The target was a glutaredoxin family protein from an unclassified Arthrobacter.

Target sequence: MTGAVEVFCRTGCGKCSAVRRWLAGLGHPVRMHDVTRDPEAAKRLAELGFTTLPALLTPDGRASAGSDPRTLADQLPMLKTARTDTEPGAPR

Starting nanobody, numbered sequentially along the chain: EVQLVESGGGQVETGGSLRLSCQASGSISDIIFMAWFRQRPGKEREFVATILSQTGPTTYGSSVKGRFTISRDNAKSTVYLQMNSLKPEDTAVYYCYAKMTSGGSWGQGTQVTVSS

Co-folded model of the target and the binder:
Amino acid sequence: MTGAVEVFCRTGCGKCSAVRRWLAGLGHPVRMHDVTRDPEAAKRLAELGFTTLPALLTPDGRASAGSDPRTLADQLPMLKTARTDTEPGAPR
Amino acid sequence: EVQLVESGGGQVETGGSLRLSCQASGSISDIIFMAWFRQRPGKEREFVATILSQTGPTTYGSSVKGRFTISRDNAKSTVYLQMNSLKPEDTAVYYCYAKMTSGGSWGQGTQVTVSS
Repeated sequence: MTGAVEVFCRTGCGKCSAVRRWLAGLGHPVRMHDVTRDPEAAKRLAELGFTTLPALLTPDGRASAGSDPRTLADQLPMLKTARTDTEPGAPR
Repeated sequence: EVQLVESGGGQVETGGSLRLSCQASGSISDIIFMAWFRQRPGKEREFVATILSQTGPTTYGSSVKGRFTISRDNAKSTVYLQMNSLKPEDTAVYYCYAKMTSGGSWGQGTQVTVSS
């Protein structure tokens, strides 16, 4: 019902692990799909049309690929963090 | 870099069969799966079948399941699509696709025409 962020990856992908940790840090449930082991995952990745891994599909139906958090947040609105860090002006 | 060459297309009557081939060359050790797509007239490209390169499992689009079979010959770096019980709706350009660890490659396509 509440959709996880779906992450399409391959066996041994360090970038995919980093994206999983980043998503967990944002509080999103994550479902990982290994396209080297699951033909249905391979089908879904191929239908999305991305050539880069990891590829992400958010519950609102938007998809993007890559591992850079800023790029992913720009392309996937559900992953944007607000400027609501607890302290305005704090060094980050 | 991977290059893909499709062959085996042609014209066939409803109920007939064809076998498509897709030969891969270049950096083929990087391929993680290969697939067939098709583009019917006036439609977007749609998924037909895939086969995982290392482990061999397959899956199919719902409109072709039970009629089409994807298979491979690793010695020839070739993937096949056996198409049985063909229907006019199967008329399309069929494209081979290879997903590598860091990219993807498409073939140029082969025409299949199923006459009623």

All structures described here, and every gain, loss or lack of change in binding, were computational estimates rather than measurements.

## Variant 1

K99F+T101D, both in CDR3, was expected to improve binding and became the template. F99 gave up the lysine's hydrogen bond to the backbone of target T51, but extended its packing against target L45, T51 and L53 to T52. D101 added a salt bridge to target R10. Either change could have helped, the ring suiting a largely nonpolar patch and the acid complementing the arginine.

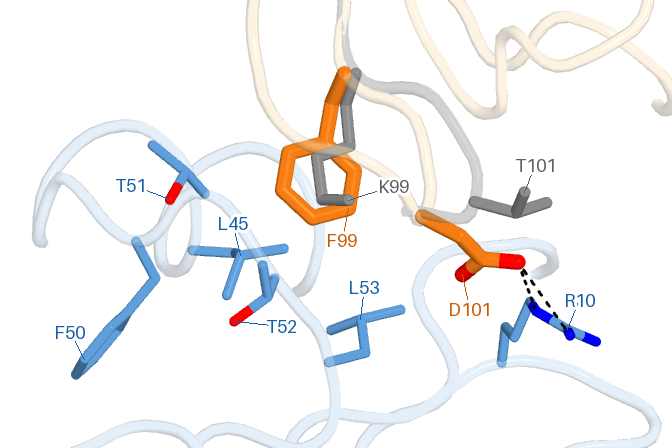
K99F+T101D near target R10, L45 and T51, with old side chains in gray, new ones in orange and target residues in blue. The close-ups each come from a single predicted structure, whose polar contacts are dashed; only those that persist from model to model count as bonds in the text.

## Variant 2

Under M34K+F99K, interaction with the target was predicted to be disfavoured, and the template stood. K99 regained its hydrogen bond but packed only against target L45, suggesting that the ring's broader contact was worth more. CDR1 position 34 made no lasting contact, though a lysine there might have disturbed the fold.

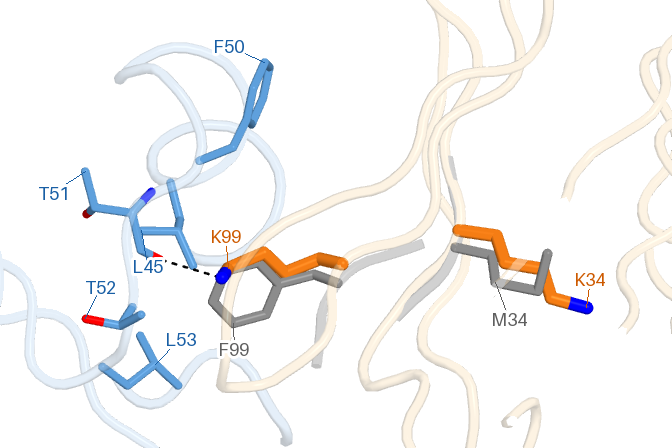
M34K+F99K, with target L45, T51 and L53.

## Variant 3

For M34T+Q54K+P57G, the computed call was better, and this variant became the template. In CDR2, K54 reached target T36 but lay near the like-charged target R37, while G57 only grazed target P39, against which the proline had rested. T34 made no steady contact, and hydrogen bonds from binder T55 and G103 disappeared. The contacts did not explain the gain.

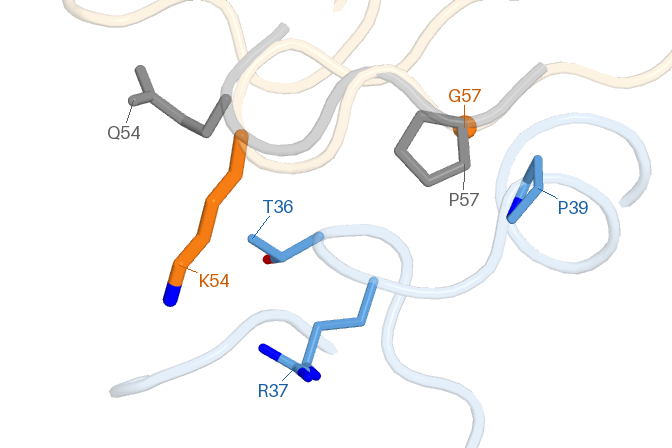
Q54K+P57G beside target T36, R37 and P39.

## Variant 4

With I32L+F99Q+G104S, the complex was predicted to form about as readily, so the template was kept. Q99 retained packing only on target L45 but hydrogen-bonded to the backbone of target T51, which S104 now lay against. L32 shifted from target V35 to T36 while keeping R10. New backbone hydrogen bonds from binder D101 and G103 may have offset the missing ring.

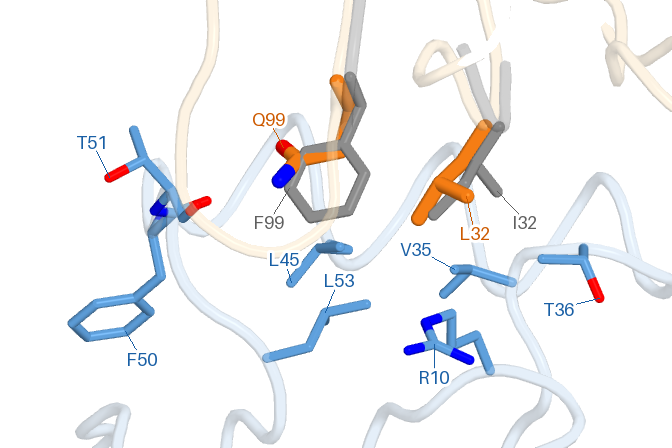
I32L+F99Q among target R10, T36, L45 and T51.

## Variant 5

I32L+F33L was thought to leave the binder far less able to bind, and was discarded. In CDR1, F33 had nestled against target V35, A42, L45 and A46, whereas L33 merely brushed V35 and A42. Since I32L had appeared in a neutral variant, poor filling of this hydrophobic site was the likelier cause.

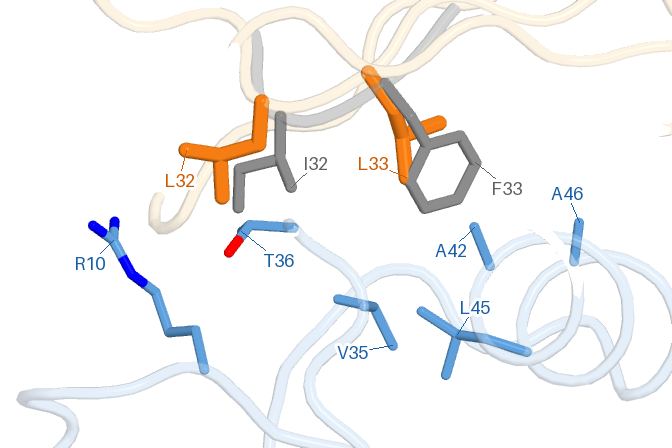
I32L+F33L facing target V35, A42, L45 and A46.

## Variant 6

After F33Y+F99W+G104S, the modelled binder held the target more loosely than the template, which was retained. Y33 lost target V35 and L45, while W99 lost target T52 but hydrogen-bonded to the backbone of target F50. Position 104 remained peripheral. The larger, more polar rings may have fitted less well than phenylalanine.

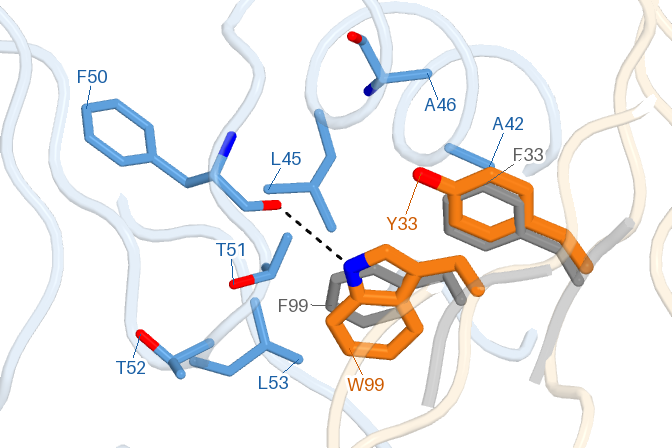
F33Y+F99W near target A42, L45, F50 and T52.

## Variant 7

L52N+G57Q+T59H+F99L was expected to weaken binding greatly and was dropped. No reliable bound arrangement emerged. In the template, L52 had covered target R37, D38 and P39, and T59 had hydrogen-bonded to target E40. Replacing both along with F99 may have removed too much support.

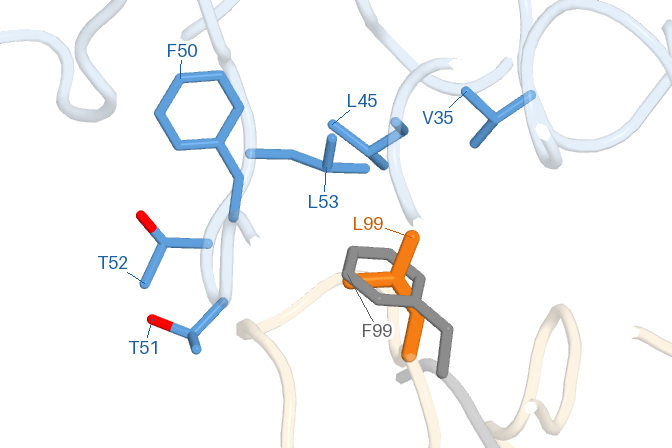
F99L, with target L45, T51 and L53.

## Variant 8

Under L52M+T55S+F99R, predicted interaction was strongly disfavoured, leaving the template in place. Again the complex could not be modelled with confidence. Although T55 had been marginal, the other mutations put flexible side chains, one of them charged, at established hydrophobic contacts, a plausible source of the loss.

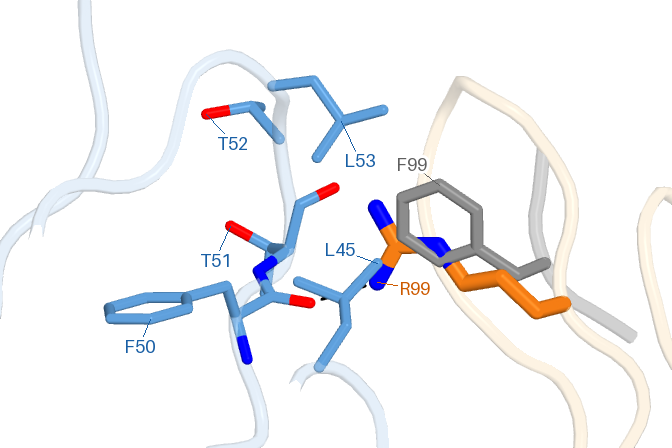
F99R beside target L45, T51 and L53.

## Variant 9

The computed call for I28V+I32L+G57L+G104I was better, making it the new template. Where the glycines had offered little, L57 packed against target P39 and I104 against target T51. L32 exchanged target V35 for T36, V28 made no steady contact, and binder Y97 gained target A46. K54 drew away from target T36 and R37. Added nonpolar contact and reduced repulsion may both have contributed.

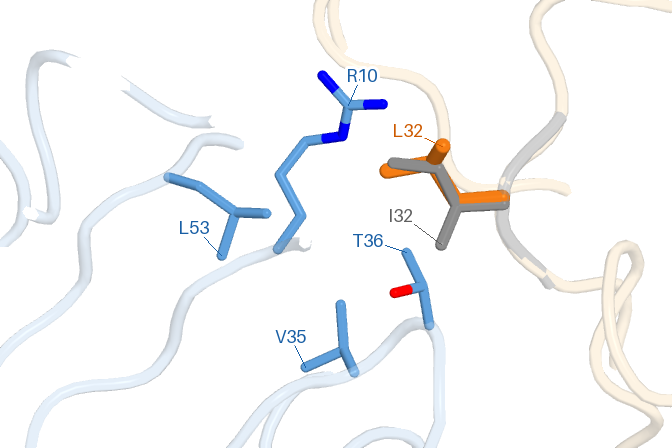
I32L near target R10, V35 and T36.

## Variant 10

With L32K+D101T+I104L, the complex was expected to form less readily, and the template remained. T101 still touched target R10 but could not form the salt bridge, and K32 lost that arginine, keeping only target T36. L104 preserved the contact with target T51. A less complementary charge around the arginine was a plausible explanation.

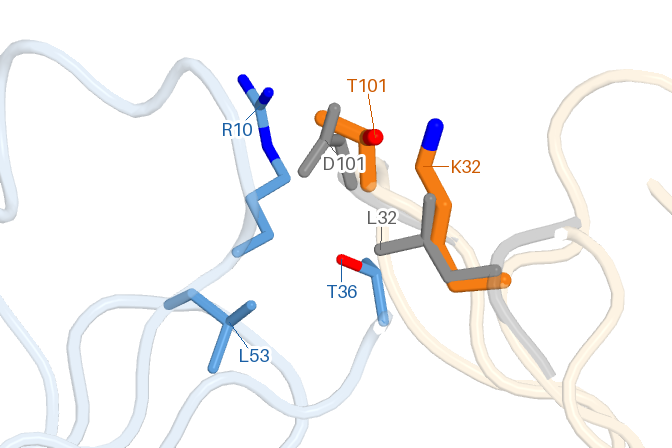
L32K+D101T, with target R10 and T36.

## Variant 11

L32F+T50S+F99Y was thought to leave the binder less able to bind and was not adopted. F32 kept the leucine's partners, and CDR2 position 50 stayed marginal. Y99 traded packing on target T52 for a hydrogen bond to its backbone. Binder T59 also lost packing on target E40, and K54 approached target R37, so no single cause stood out.

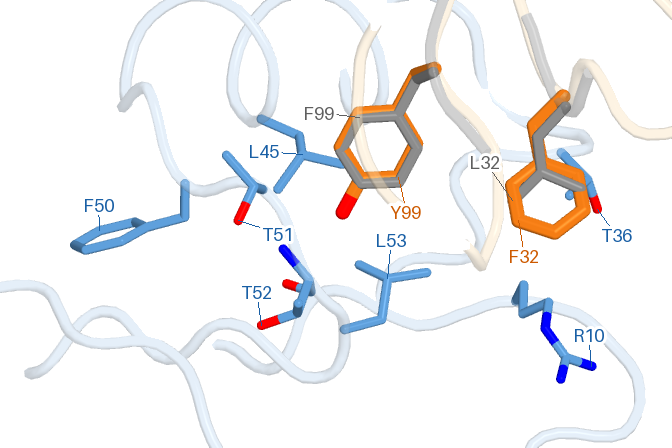
L32F+F99Y among target R10, T36, L45 and T52.

## Variant 12

After T50D+L52N+F99L+M100A, the predicted hold on the target was far looser, and the template was kept. No dependable complex was obtained. T50 and M100 had only skimmed the target, so losing L52 and F99 together was again suspect, although an acid near target P39 and A42 might also have been costly.

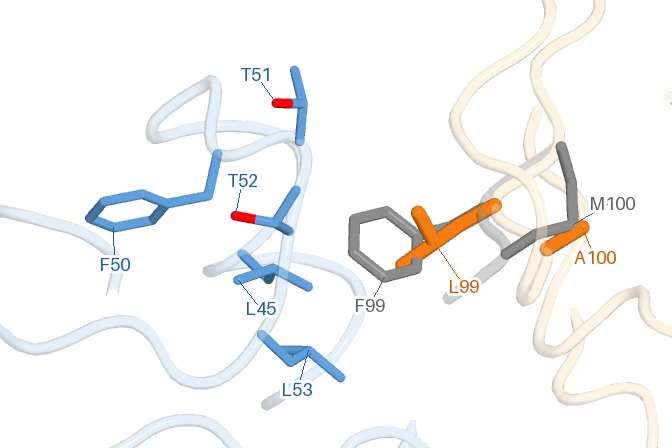
F99L+M100A laid onto the earlier design's pose, beside target L45, T51 and L53.

## Variant 13

L32T+F33W+T58P was expected to weaken binding sharply and was set aside. T32 exchanged target R10 for V35, W33 lost target L45, and binder Y97 lost target A46. P58, like the threonine, hardly met target P39. Tryptophan may have been too bulky to sit as phenylalanine had.

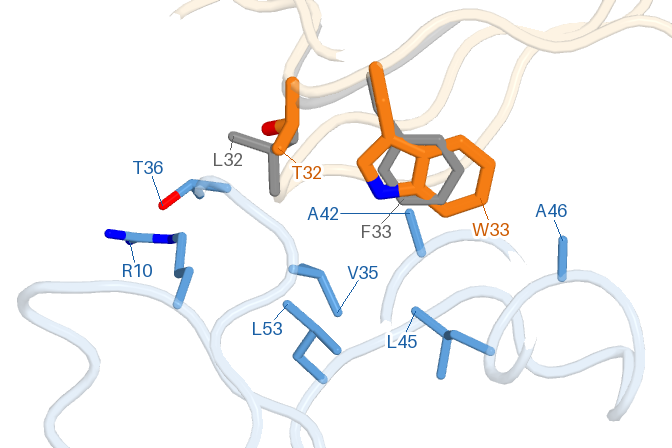
L32T+F33W near target R10, V35, L45 and A46.

## Variant 14

Under L52Y+I104V, interaction was computed to be strongly disfavoured, and the template stood. The variant could not be placed reliably on the target. Since I104V only trimmed a side chain lying against target T51, the larger ring at position 52 seemed the likelier disruption.

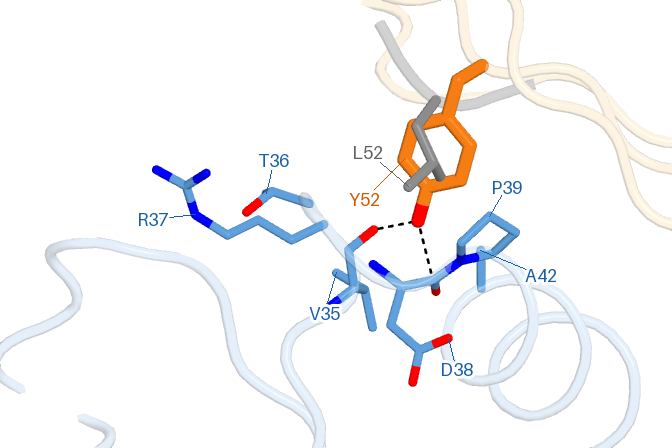
L52Y beside target R37, D38 and P39.

## Variant 15

For L32D+L57P+D101R, the computed call was essentially no difference, so the template was unchanged. R101 placed a like charge beside target R10, but D32 took over the salt bridge and kept contact with target T36. P57 still rested on target P39. The acid could apparently be supplied from either CDR1 or CDR3.

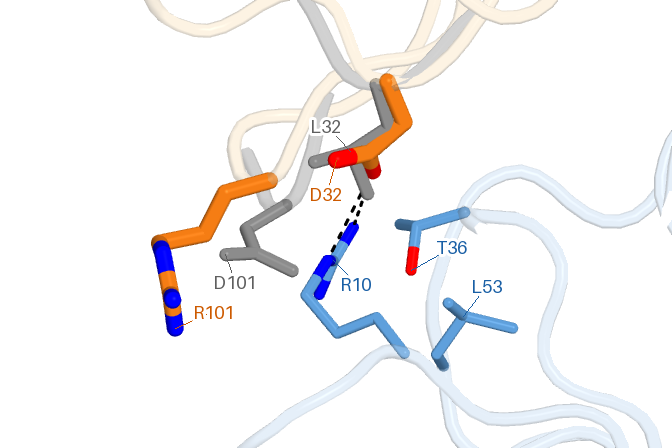
L32D+D101R, with target R10 and T36.

## Variant 16

With L32F+F33W+T50I+L52I, the complex was predicted to form less readily, and the variant was dropped. F32 and I52 kept their predecessors' partners, and I50 settled against target P39 and A42. W33 hydrogen-bonded to the backbone of target V35 but lost packing there and on target L45, perhaps outweighing the added contact. Binder K54 also neared target R37.

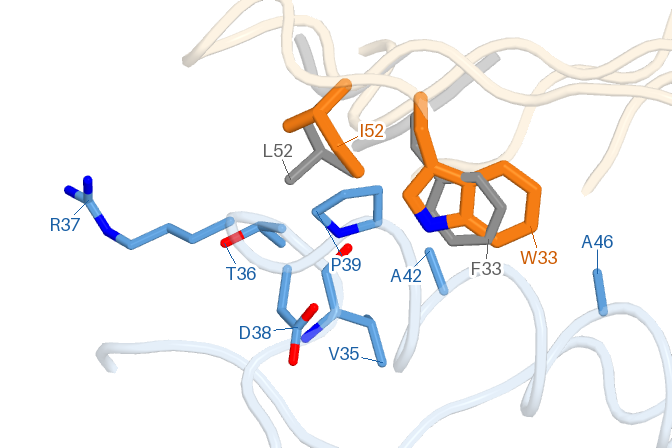
F33W+L52I among target V35, R37, P39 and A46.

## Variant 17

T50L+L52Y+K54S was thought to leave the binder much less able to bind and was rejected. Y52 spread across target V35 through P39 and A42, hydrogen-bonding to the V35 and D38 backbones. L50 met target A42, and S54 made no lasting contact. However, binder F33 lost target V35 and L45, and L32 lost target T36, suggesting that the added bulk displaced CDR1.

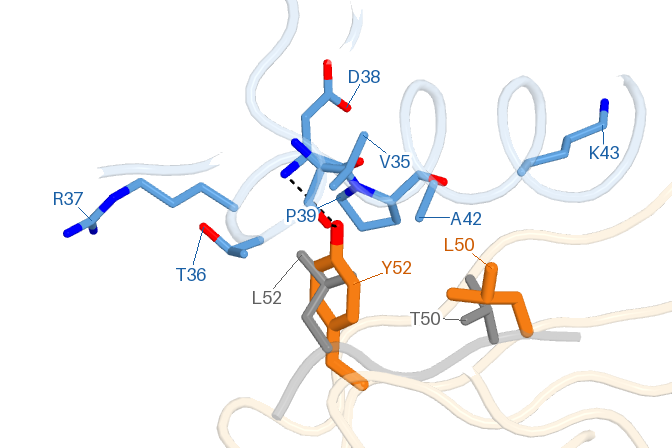
T50L+L52Y near target V35, D38, P39 and A42.

## Variant 18

After T50I+T55E, the modelled binder held the target about as tightly as the template, which was retained. I50 packed against target P39 and A42, but binder F33 lost target A46, so the effects may have cancelled. E55 made no steady contact, despite the threonine having lain near target R37.

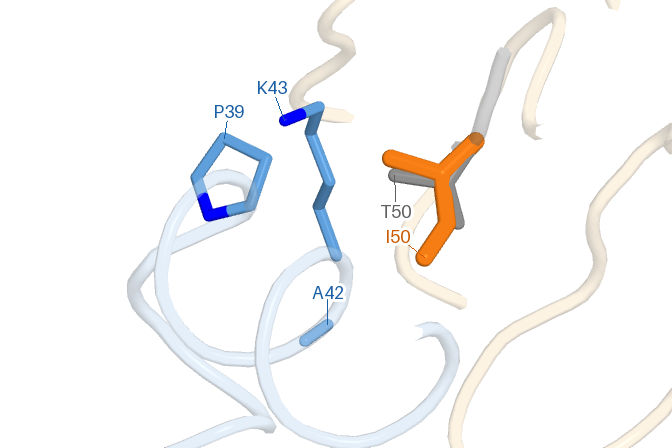
T50I beside target P39, A42 and K43.

## The resulting design

Variant 9 was the best overall, with a confidently modelled interface and far better predicted binding than the starting nanobody. It carried I28V+I32L+M34T+Q54K+P57L+K99F+T101D+G104I.

Final sequence: EVQLVESGGGQVETGGSLRLSCQASGSVSDILFTAWFRQRPGKEREFVATILSKTGLTTYGSSVKGRFTISRDNAKSTVYLQMNSLKPEDTAVYYCYAFMDSGISWGQGTQVTVSS

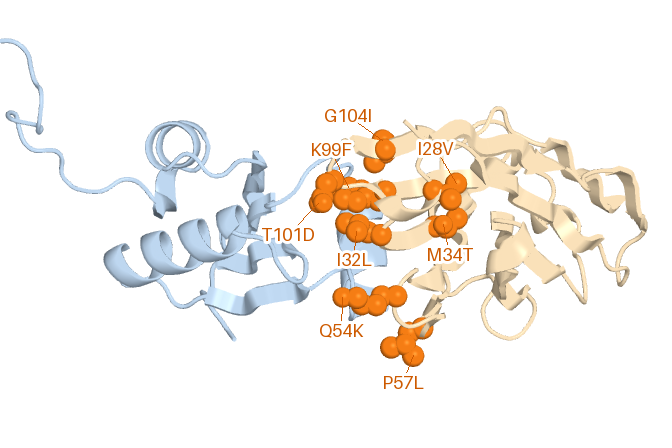
The final complex, with the target in pale blue, the binder in pale orange and side chains differing from the start as orange spheres.

The predictions favoured a hydrophobic core of binder F33 against target V35, A42, L45 and A46, L52 across target R37 to P39, and F99 against target L45 and T51 to L53. Every variant replacing F33 or L52 fared worse, although each carried other mutations. Phenylalanine also appeared best suited to position 99, where only glutamine featured in a neutral variant.

Around this core, the predictions favoured an acid facing target R10, from binder position 101 or possibly 32, and aliphatic side chains at 32, 57 and 104. Binder T59 supplied a hydrogen bond to target E40, and framework F37 and F47, never varied, lay against the target helix at K43, A46 and E47. The changes to avoid were shrinking or enlarging F33, making L52 bulkier or polar, placing a positive charge at 99, and leaving target R10 without an acidic partner. Extra hydrogen bonds generally did not rescue predicted binding when core packing was lost.